Student: The nanobody covers a patch of the DUF1579 domain-containing protein where strands and loops present aromatic, acidic and basic side chains. Numbering runs sequentially along each chain, with no antibody scheme.

The target is: MVDLTALPPGLYRGTVSGEESGDCQCRIEVRRLTEHALSLDYEAVGLDGLQHVEHTIVTSSALHVTAGEFPDVVTFRMSATGQYVADGAPFPMEIHAGWDGGSLTWAWHWAVPGEDLREKSRATTRPVR

The starting binder is: QLQLVESGGGLVQAGGSLRLSCTASGFSTLMGWFRQGPGKEREFVASITVAGGRTYYADSVKGRFTISRDNAKNTLYLQMNSLKSEDTAVYYCAATFDLFGNPRLSESDVLYWGKGTRVTVSS

Predicted starting complex, target first:
């Protein structure tokens, strides 16, 4: 089980790969909001400029996500098996996040209803010194 | 659920033009058109990202068809010029979710389909 509320605040840089993203550069800015919450601001830029922006409020058990094209906030809740599962979304979505003290990973999984979820993108980032 | 409603199909002479519309009632980030001709499998025609307006076209329609969107009306268009008999098909509006602005639309990733609008090109 990952505890994203333990992320050190600051800038993280890395790359995104996956079937939808192709290869992109990314940055994630982590800020402490309260004792119990962080913000995680994620930008990915490919060969043709900025392709993806998402803003997340992170609590101990949930991610509250908005991205450029979302009409509202989507809440992802921690499952018993360790992934964040979308609550009330129009189709199955998960965020698989990991922090090992040196590398932050952030992966979107989704599929059409009735299909197995597939990884669509994976950001792998490290804090910038 | 997203609802997709196509319109604008009809009978047109070869060499003529036709404009298809598709109105969406919901959230998506990537939209496009597929078509199915008589006795054929459904094939990709064109796609466009909702943000940024990035486009991708099948080789068979490049230079003749133009895909566009009116974001205020949540409406997708396909302008079809220089129509050929081979363009005769039912045209389907399609929509899906893509976070990275990739305009390439795979049929297997389509979340929502319209019911189709028929285009017949006569000689």
């Amino acid at each position: 089980m990952v505890d994203l509320t333990a992320l050190p605040p600051g800038l993280y840089r890395g790359t995104v790969s996956g079937e939808e993203s192709g290869d992109c550069q990314c940055r994630i800015e982590v800020r402490r909001l309260t004792e119990h919450a962080l913000s995680l601001d994620y930008e990915a830029v490919g060969l043709d400029g900025l392709q993806h922006v998402e803003h997340t409020i992170v609590t101990s058990s949930a991610l509250h996500v908005t991205a450029g094209e979302f009409p509202d906030v989507v809440t992802f809740r921690m499952s018993a098996t360790g992934q964040y599962v979308a609550d009330g979304a129009p189709f199955p979505m998960e965020i698989h996040a990991g922090w090992d003290g040196g590398s932050l990973t952030w992966a979107w999984h989704w599929a059409v209803p009735g299909e197995d979820l597939r990884e669509k993108s994976r950001a792998t980032t490290r804090p910038v010194r | 659920q997203l609802q997709l409603v196509e319109s604008g199909g009809g009978l047109v002479q070869a060499g003529g033009s036709l404009r298809l519309s598709c109105t969406a009632s919901g959230f998506s980030t990537l939209m496009g058109w597929f078509r199915q001709g008589p006795g054929k499998e459904r094939e990709f025609v064109a796609s466009i990202t909702v943000a940024g307006g990035r486009t991708y076209y099948a080789d068979s329609v490049k230079g003749r068809f133009t895909i566009s969107r009116d974001n205020a009306k949540n409406t997708l268009y396909l302008q079809m010029n220089s129509l050929k008999s081979e363009d005769t098909a039912v045209y389907y509006c399609a929509a899906t979710f893509d976070l990275f602005g990739n305009p390439r639309l795979s049929e297997s990733d389509v979340l929502y389909w319209g019911k189709g609008t028929r285009v017949t090109v006569s000689s």

How are mutations judged?

Tutor: Each is made on the current lead, the best design so far, and compared with it. All structures and effects are computed rather than measured.

Student: What do D98→S and F100→P do together?

Tutor: The predicted effect is negative. Binder D98 sits near the like charge of target E20, while F100 rests against target V16, S21, A44, H52 and S121. The variant cannot be placed reliably. Losing the ring or constraining the loop with proline may outweigh any relief of repulsion, but the two mutations are not separated.

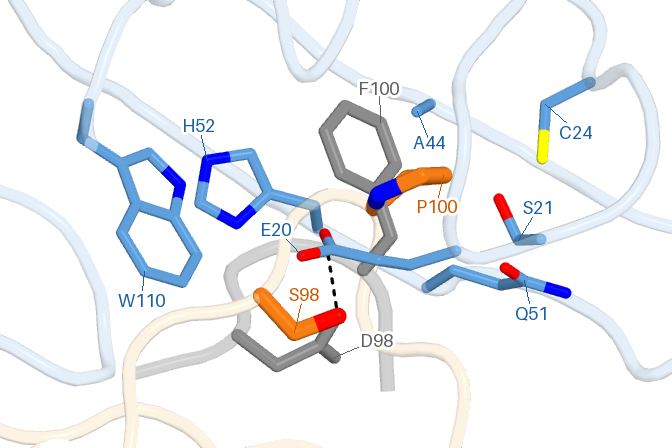
D98→S and F100→P near target E20, S21 and H52, with old side chains gray, new ones orange and target residues blue. Each close-up shows one of several predicted models, with close polar atoms joined by dashes; the text goes by what most predictions agree on, which may be fewer bonds.

Student: What about L99→F?

Tutor: It is predicted to be deleterious. Binder L99 lies against target H52, F70 and W108, and its backbone hydrogen-bonds to H52. A rigid ring may fit poorly among them, though the variant's position is too uncertain to tell.

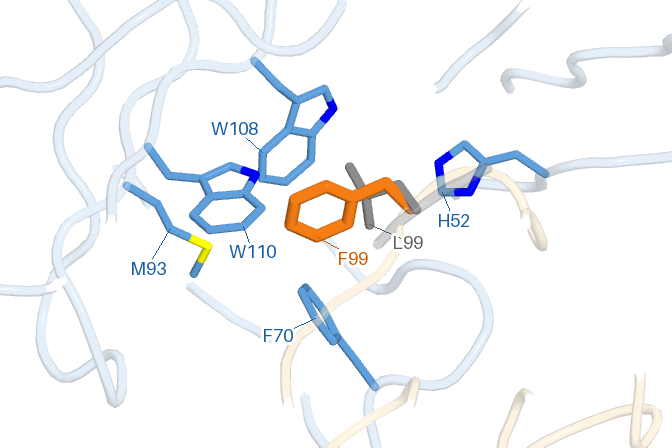
L99→F among target H52, F70 and W108.

Student: And N102→D?

Tutor: This step has a negative predicted effect. Binder N102 only grazes target E20. No dependable pose emerges for the variant, but aspartate would plausibly be repelled by that glutamate.

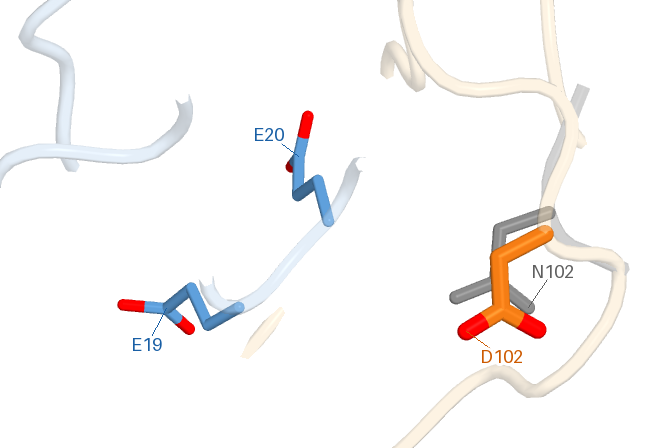
N102→D, overlaid on the earlier design's pose, beside target E19 and E20.

Student: How does F100→R fare?

Tutor: Arginine is predicted to be deleterious. It puts a charge where the binder's phenyl ring meets a partly nonpolar surface, including target V16 and A44. That mismatch is an inference, since the new contacts are uncertain.

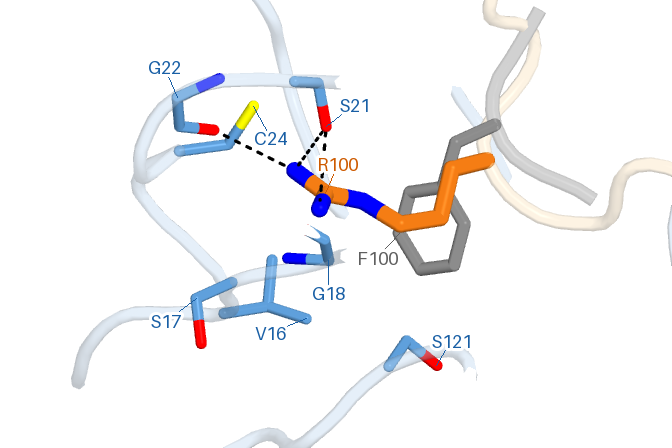
F100→R near target V16, S21 and S121.

Student: What happens with L99→K?

Tutor: The predicted effect is negative, so the starting design remains the current lead. The target aromatics around the leucine, F70 and W108, may compensate poorly for stripping water from a charged amine. The variant has no trustworthy placement to check this against.

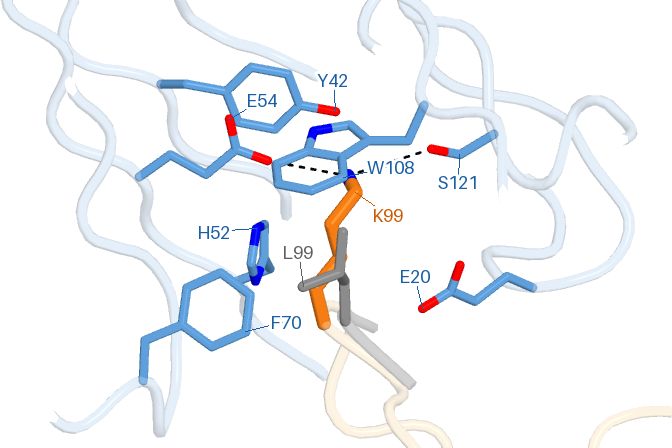
L99→K with target H52, E54, F70 and W108.

Student: What does S108→R do?

Tutor: It is predicted to be strongly beneficial and is carried forward. Binder S108 hardly reaches target V112, whereas arginine forms a salt bridge with target E19 and lies against target R118 despite their like charges. Elsewhere, binder R54 gains a hydrogen bond to the backbone of target G49, and target E20 gains a hydrogen bond from the binder's L99 backbone and contact with F100. Binder F97 loses target M93. The long, positive side chain probably anchors the loop at the target's acidic edge.

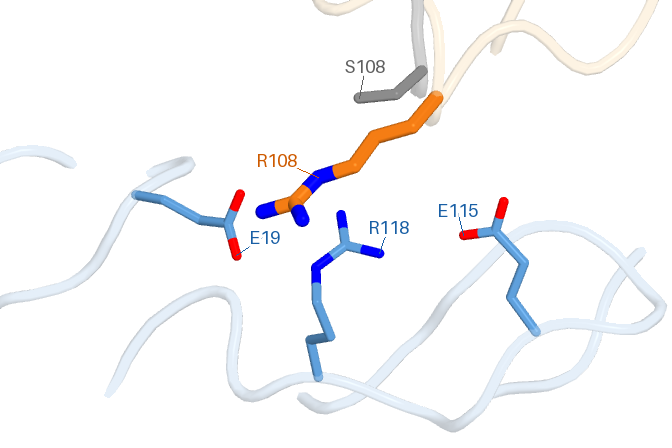
S108→R near target E19, E115 and R118.

Student: And F100→H on that design?

Tutor: Histidine has a negative predicted effect. It keeps target V16, S21 and H52 and hydrogen-bonds to Y42, but loses E20 and S121. The binder's recently gained hydrogen bonds and salt bridge also disappear. A smaller, more polar ring seems to seat the loop less well.

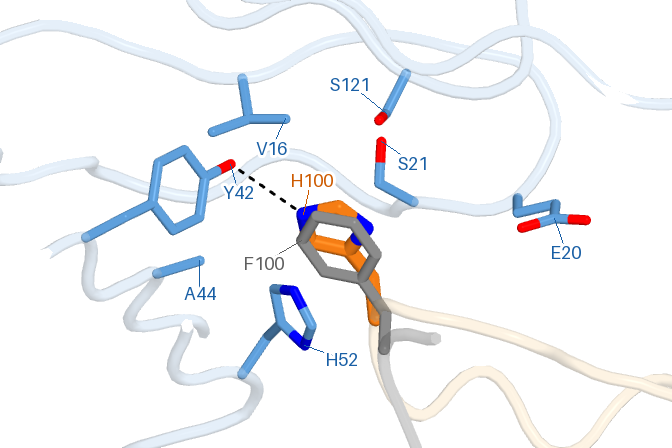
F100→H among target V16, S21, Y42 and H52.

Student: How about L111→F?

Tutor: It is predicted to be neutral, and leucine stays. Both side chains touch target F91 and V112, and phenylalanine adds W110 and P113. There appears to be room for a ring, but the extra contact brings no evident advantage.

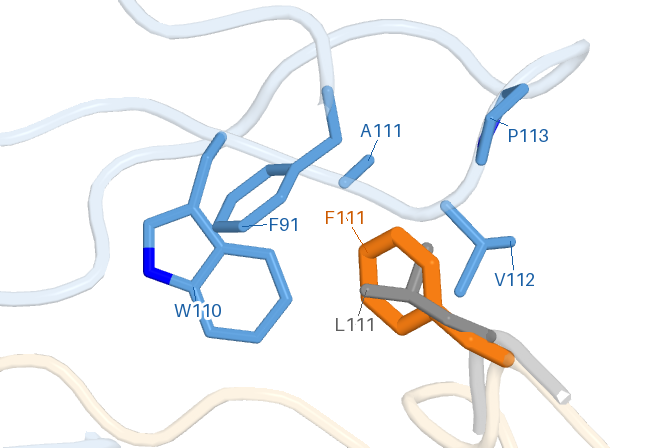
L111→F beside target F91, W110, V112 and P113.

Student: What comes of pairing T29→S with A51→R?

Tutor: The predicted effect is positive, and both enter the current lead. Binder position 29 touches target E69 either way. Binder A51 has no consistent contact in the preceding lead, while arginine rests on target G68 and hydrogen-bonds to its backbone. Binder R54 loses its bond to target G49. Arginine's reach is a plausible explanation, but neither mutation is tested alone.

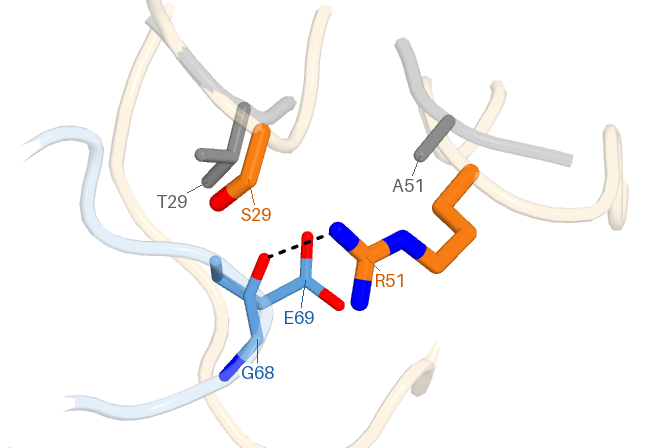
T29→S and A51→R near target G68 and E69.

Student: What if R51→A is combined with D98→S?

Tutor: That pair is predicted to be deleterious. Binder position 51 trades its contacts with target G68 for a backbone hydrogen bond to E69, and S98 replaces a like-charge encounter with a hydrogen bond to target E20. Binder L99, F100 and L111 gain contacts, while R108 stops leaning on target R118. Much of this looks favorable, so the contacts do not readily explain the result, and neither mutation can be singled out.

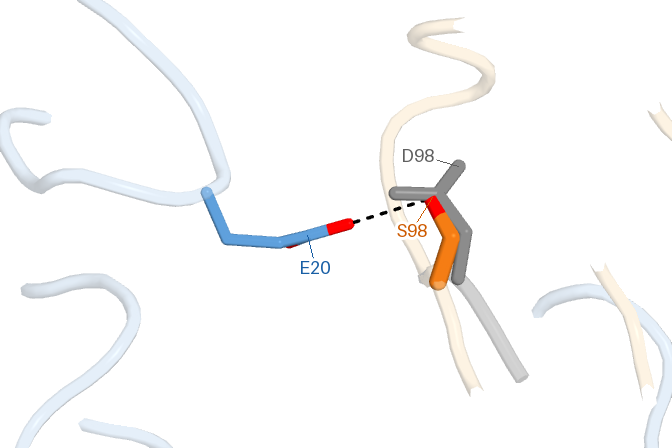
D98→S beside target E20.

Student: What about V110→L?

Tutor: The predicted effect is strongly negative. Either binder residue merely brushes target V112, and the only contact lost is the packing of binder R108 against target R118. The contacts leave so large an effect unexplained.

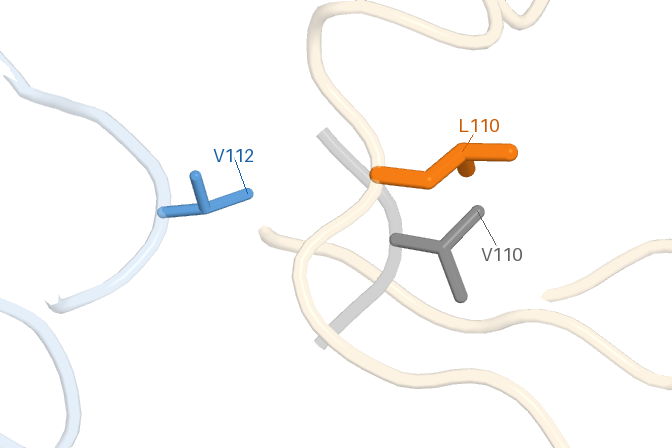
V110→L beside target V112.

Student: And D109→I?

Tutor: Isoleucine is predicted to be strongly deleterious. Binder D109 lies against target W110 and forms salt bridges with target R118 and K120. The variant cannot be positioned with confidence, but a nonpolar side chain cannot pair with those charges, which is the likely cost.

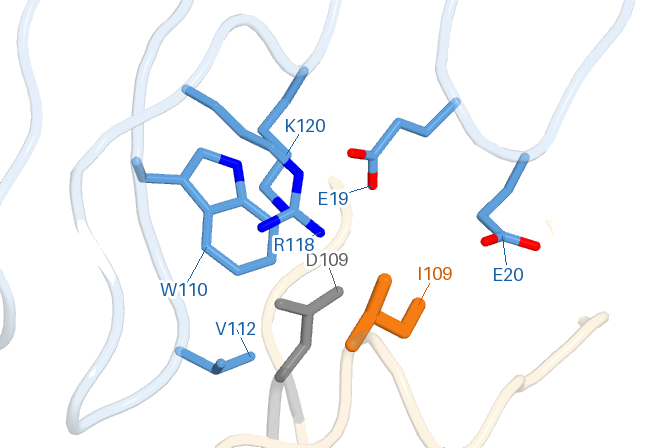
D109→I near target W110, R118 and K120.

Student: How do T96→H and L111→I fare together?

Tutor: Their predicted effect is strongly negative. Binder T96 scarcely meets target W110, while histidine packs against it. Isoleucine keeps leucine's contacts with target F91 and V112. Added bulk at 96 or branching near the backbone at 111 might strain the loop, but the contacts reveal no cause.

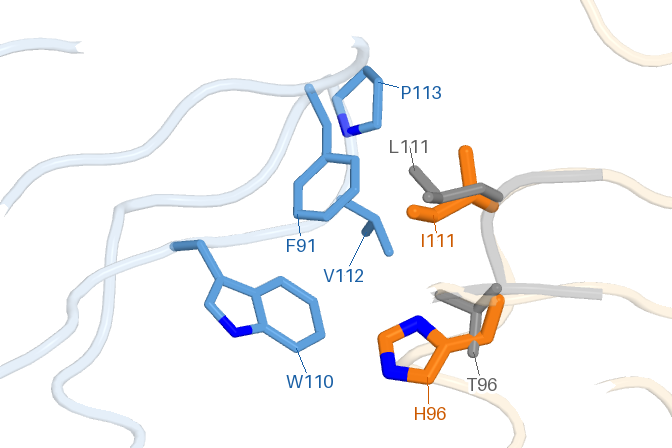
T96→H and L111→I with target F91, W110 and V112.

Student: What does F100→Q do?

Tutor: It is predicted to be deleterious. In the current lead, the ring touches target V16, E20, S21, Y42, A44, H52 and S121. Glutamine hydrogen-bonds to S21 but packs only against S121. Binder L99 loses its backbone bond to target E20, although R54 picks up target Q51. A polar bond apparently cannot replace broad packing here.

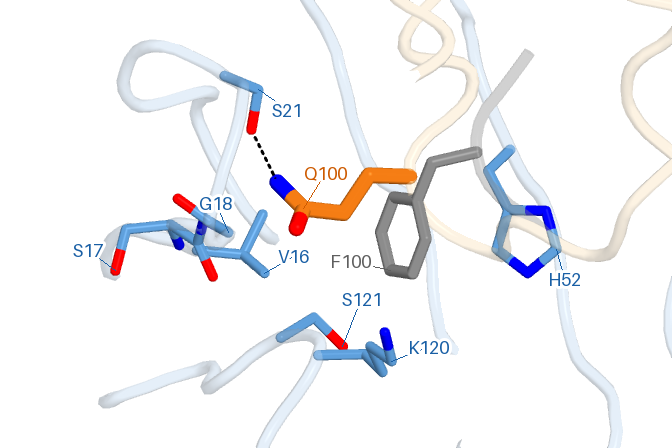
F100→Q near target V16, S21, H52 and S121.

Student: And L99→Y?

Tutor: This step has a strongly negative predicted effect. Tyrosine keeps the backbone bond to target H52 and adds hydrogen bonds to target E54 and W108. However, it loses target F70 and the backbone bond to E20, and binder F100 comes away from target E20 and S21. As with phenylalanine, a rigid ring may be the wrong shape, here seemingly displacing its neighbor.

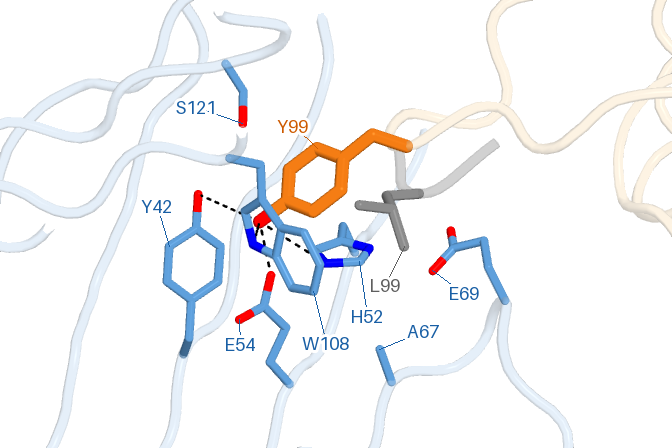
L99→Y among target H52, E54, W108 and S121.

Student: What happens with D109→E?

Tutor: Glutamate is predicted to be deleterious. It preserves the salt bridges to target R118 and K120, but gives up contact with target W110 and brings its charge near target E19. Length therefore seems to matter as well as charge.

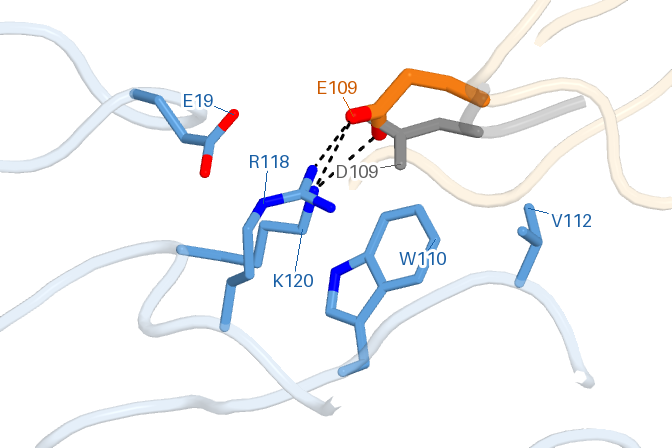
D109→E near target E19, W110, R118 and K120.

Student: How about L99→M?

Tutor: The predicted effect is positive, and methionine joins the current lead. It retains the backbone bonds to target E20 and H52 and the packing against H52 and W108, while contact with F70 drops away. No new contact accounts for the gain. Perhaps an unbranched, flexible, uncharged chain settles more easily here than leucine, a ring or lysine.

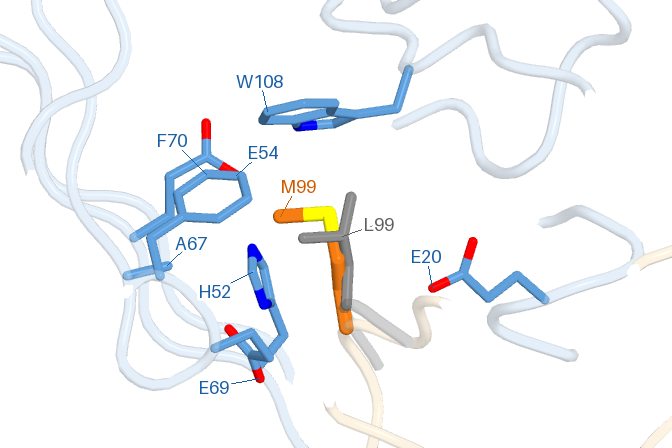
L99→M with target E20, H52, F70 and W108.

Student: And F27→L?

Tutor: It is predicted to be deleterious, so phenylalanine stays. Binder F27 spans target E69, F70 and P71, whereas leucine reaches only P71. Binder F97 also loses target W110. The broader ring probably covers this target loop better.

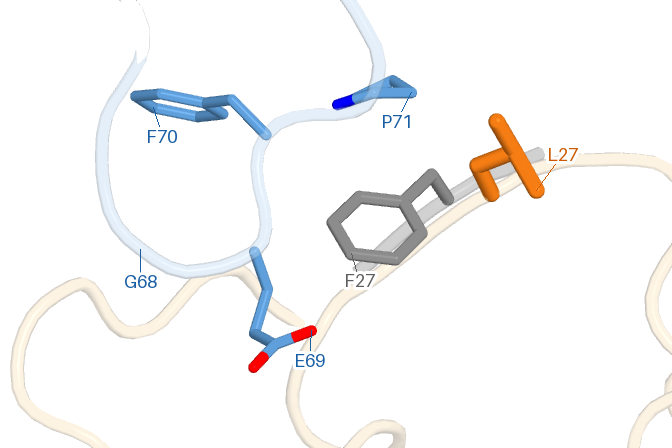
F27→L beside target E69, F70 and P71.

Student: Which design ranks best overall?

Tutor: The one carrying T29→S, A51→R, L99→M and S108→R. It ranks far above the start, and its predicted interface is moderately confident.

Its sequence is: QLQLVESGGGLVQAGGSLRLSCTASGFSSLMGWFRQGPGKEREFVASITVRGGRTYYADSVKGRFTISRDNAKNTLYLQMNSLKSEDTAVYYCAATFDMFGNPRLSERDVLYWGKGTRVTVSS

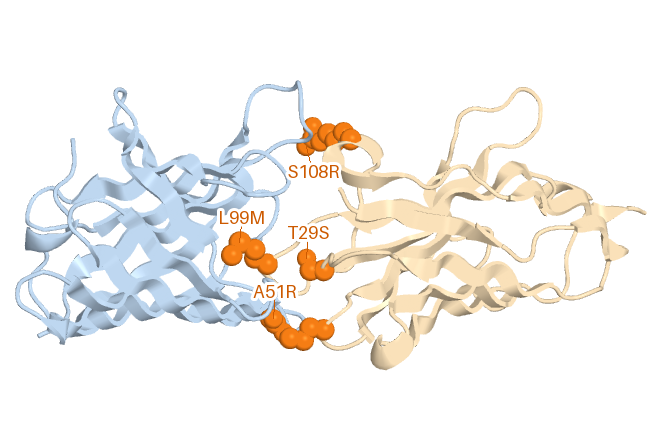
The whole final complex, with the target pale blue, the binder pale orange and side chains that differ from the start as orange spheres.

Student: What does this target want from a binder?

Tutor: The predictions favor a nonpolar center with carefully placed charges around it. At binder position 99 they prefer methionine, against target H52 and W108, and at 100 phenylalanine, against target V16, S21 and H52. Binder F27 covers the target loop from E69 to P71. Binder F97 and L111 meet target F91 and W110, with phenylalanine also tolerated at 111.

Around that center, they favor binder R108 paired with target E19, and the short acid D109 facing target R118 and K120. Binder R51 and S29 are favored as a pair, with R51 forming a salt bridge to target E69 in the final model.

They disfavor rings or lysine at binder position 99, polar or charged replacements at 100, leucine at 27 or 110, aspartate at 102, a longer or nonpolar residue at 109, and H96 combined with I111. Added hydrogen bonds tend not to pay off when existing packing is lost to make them.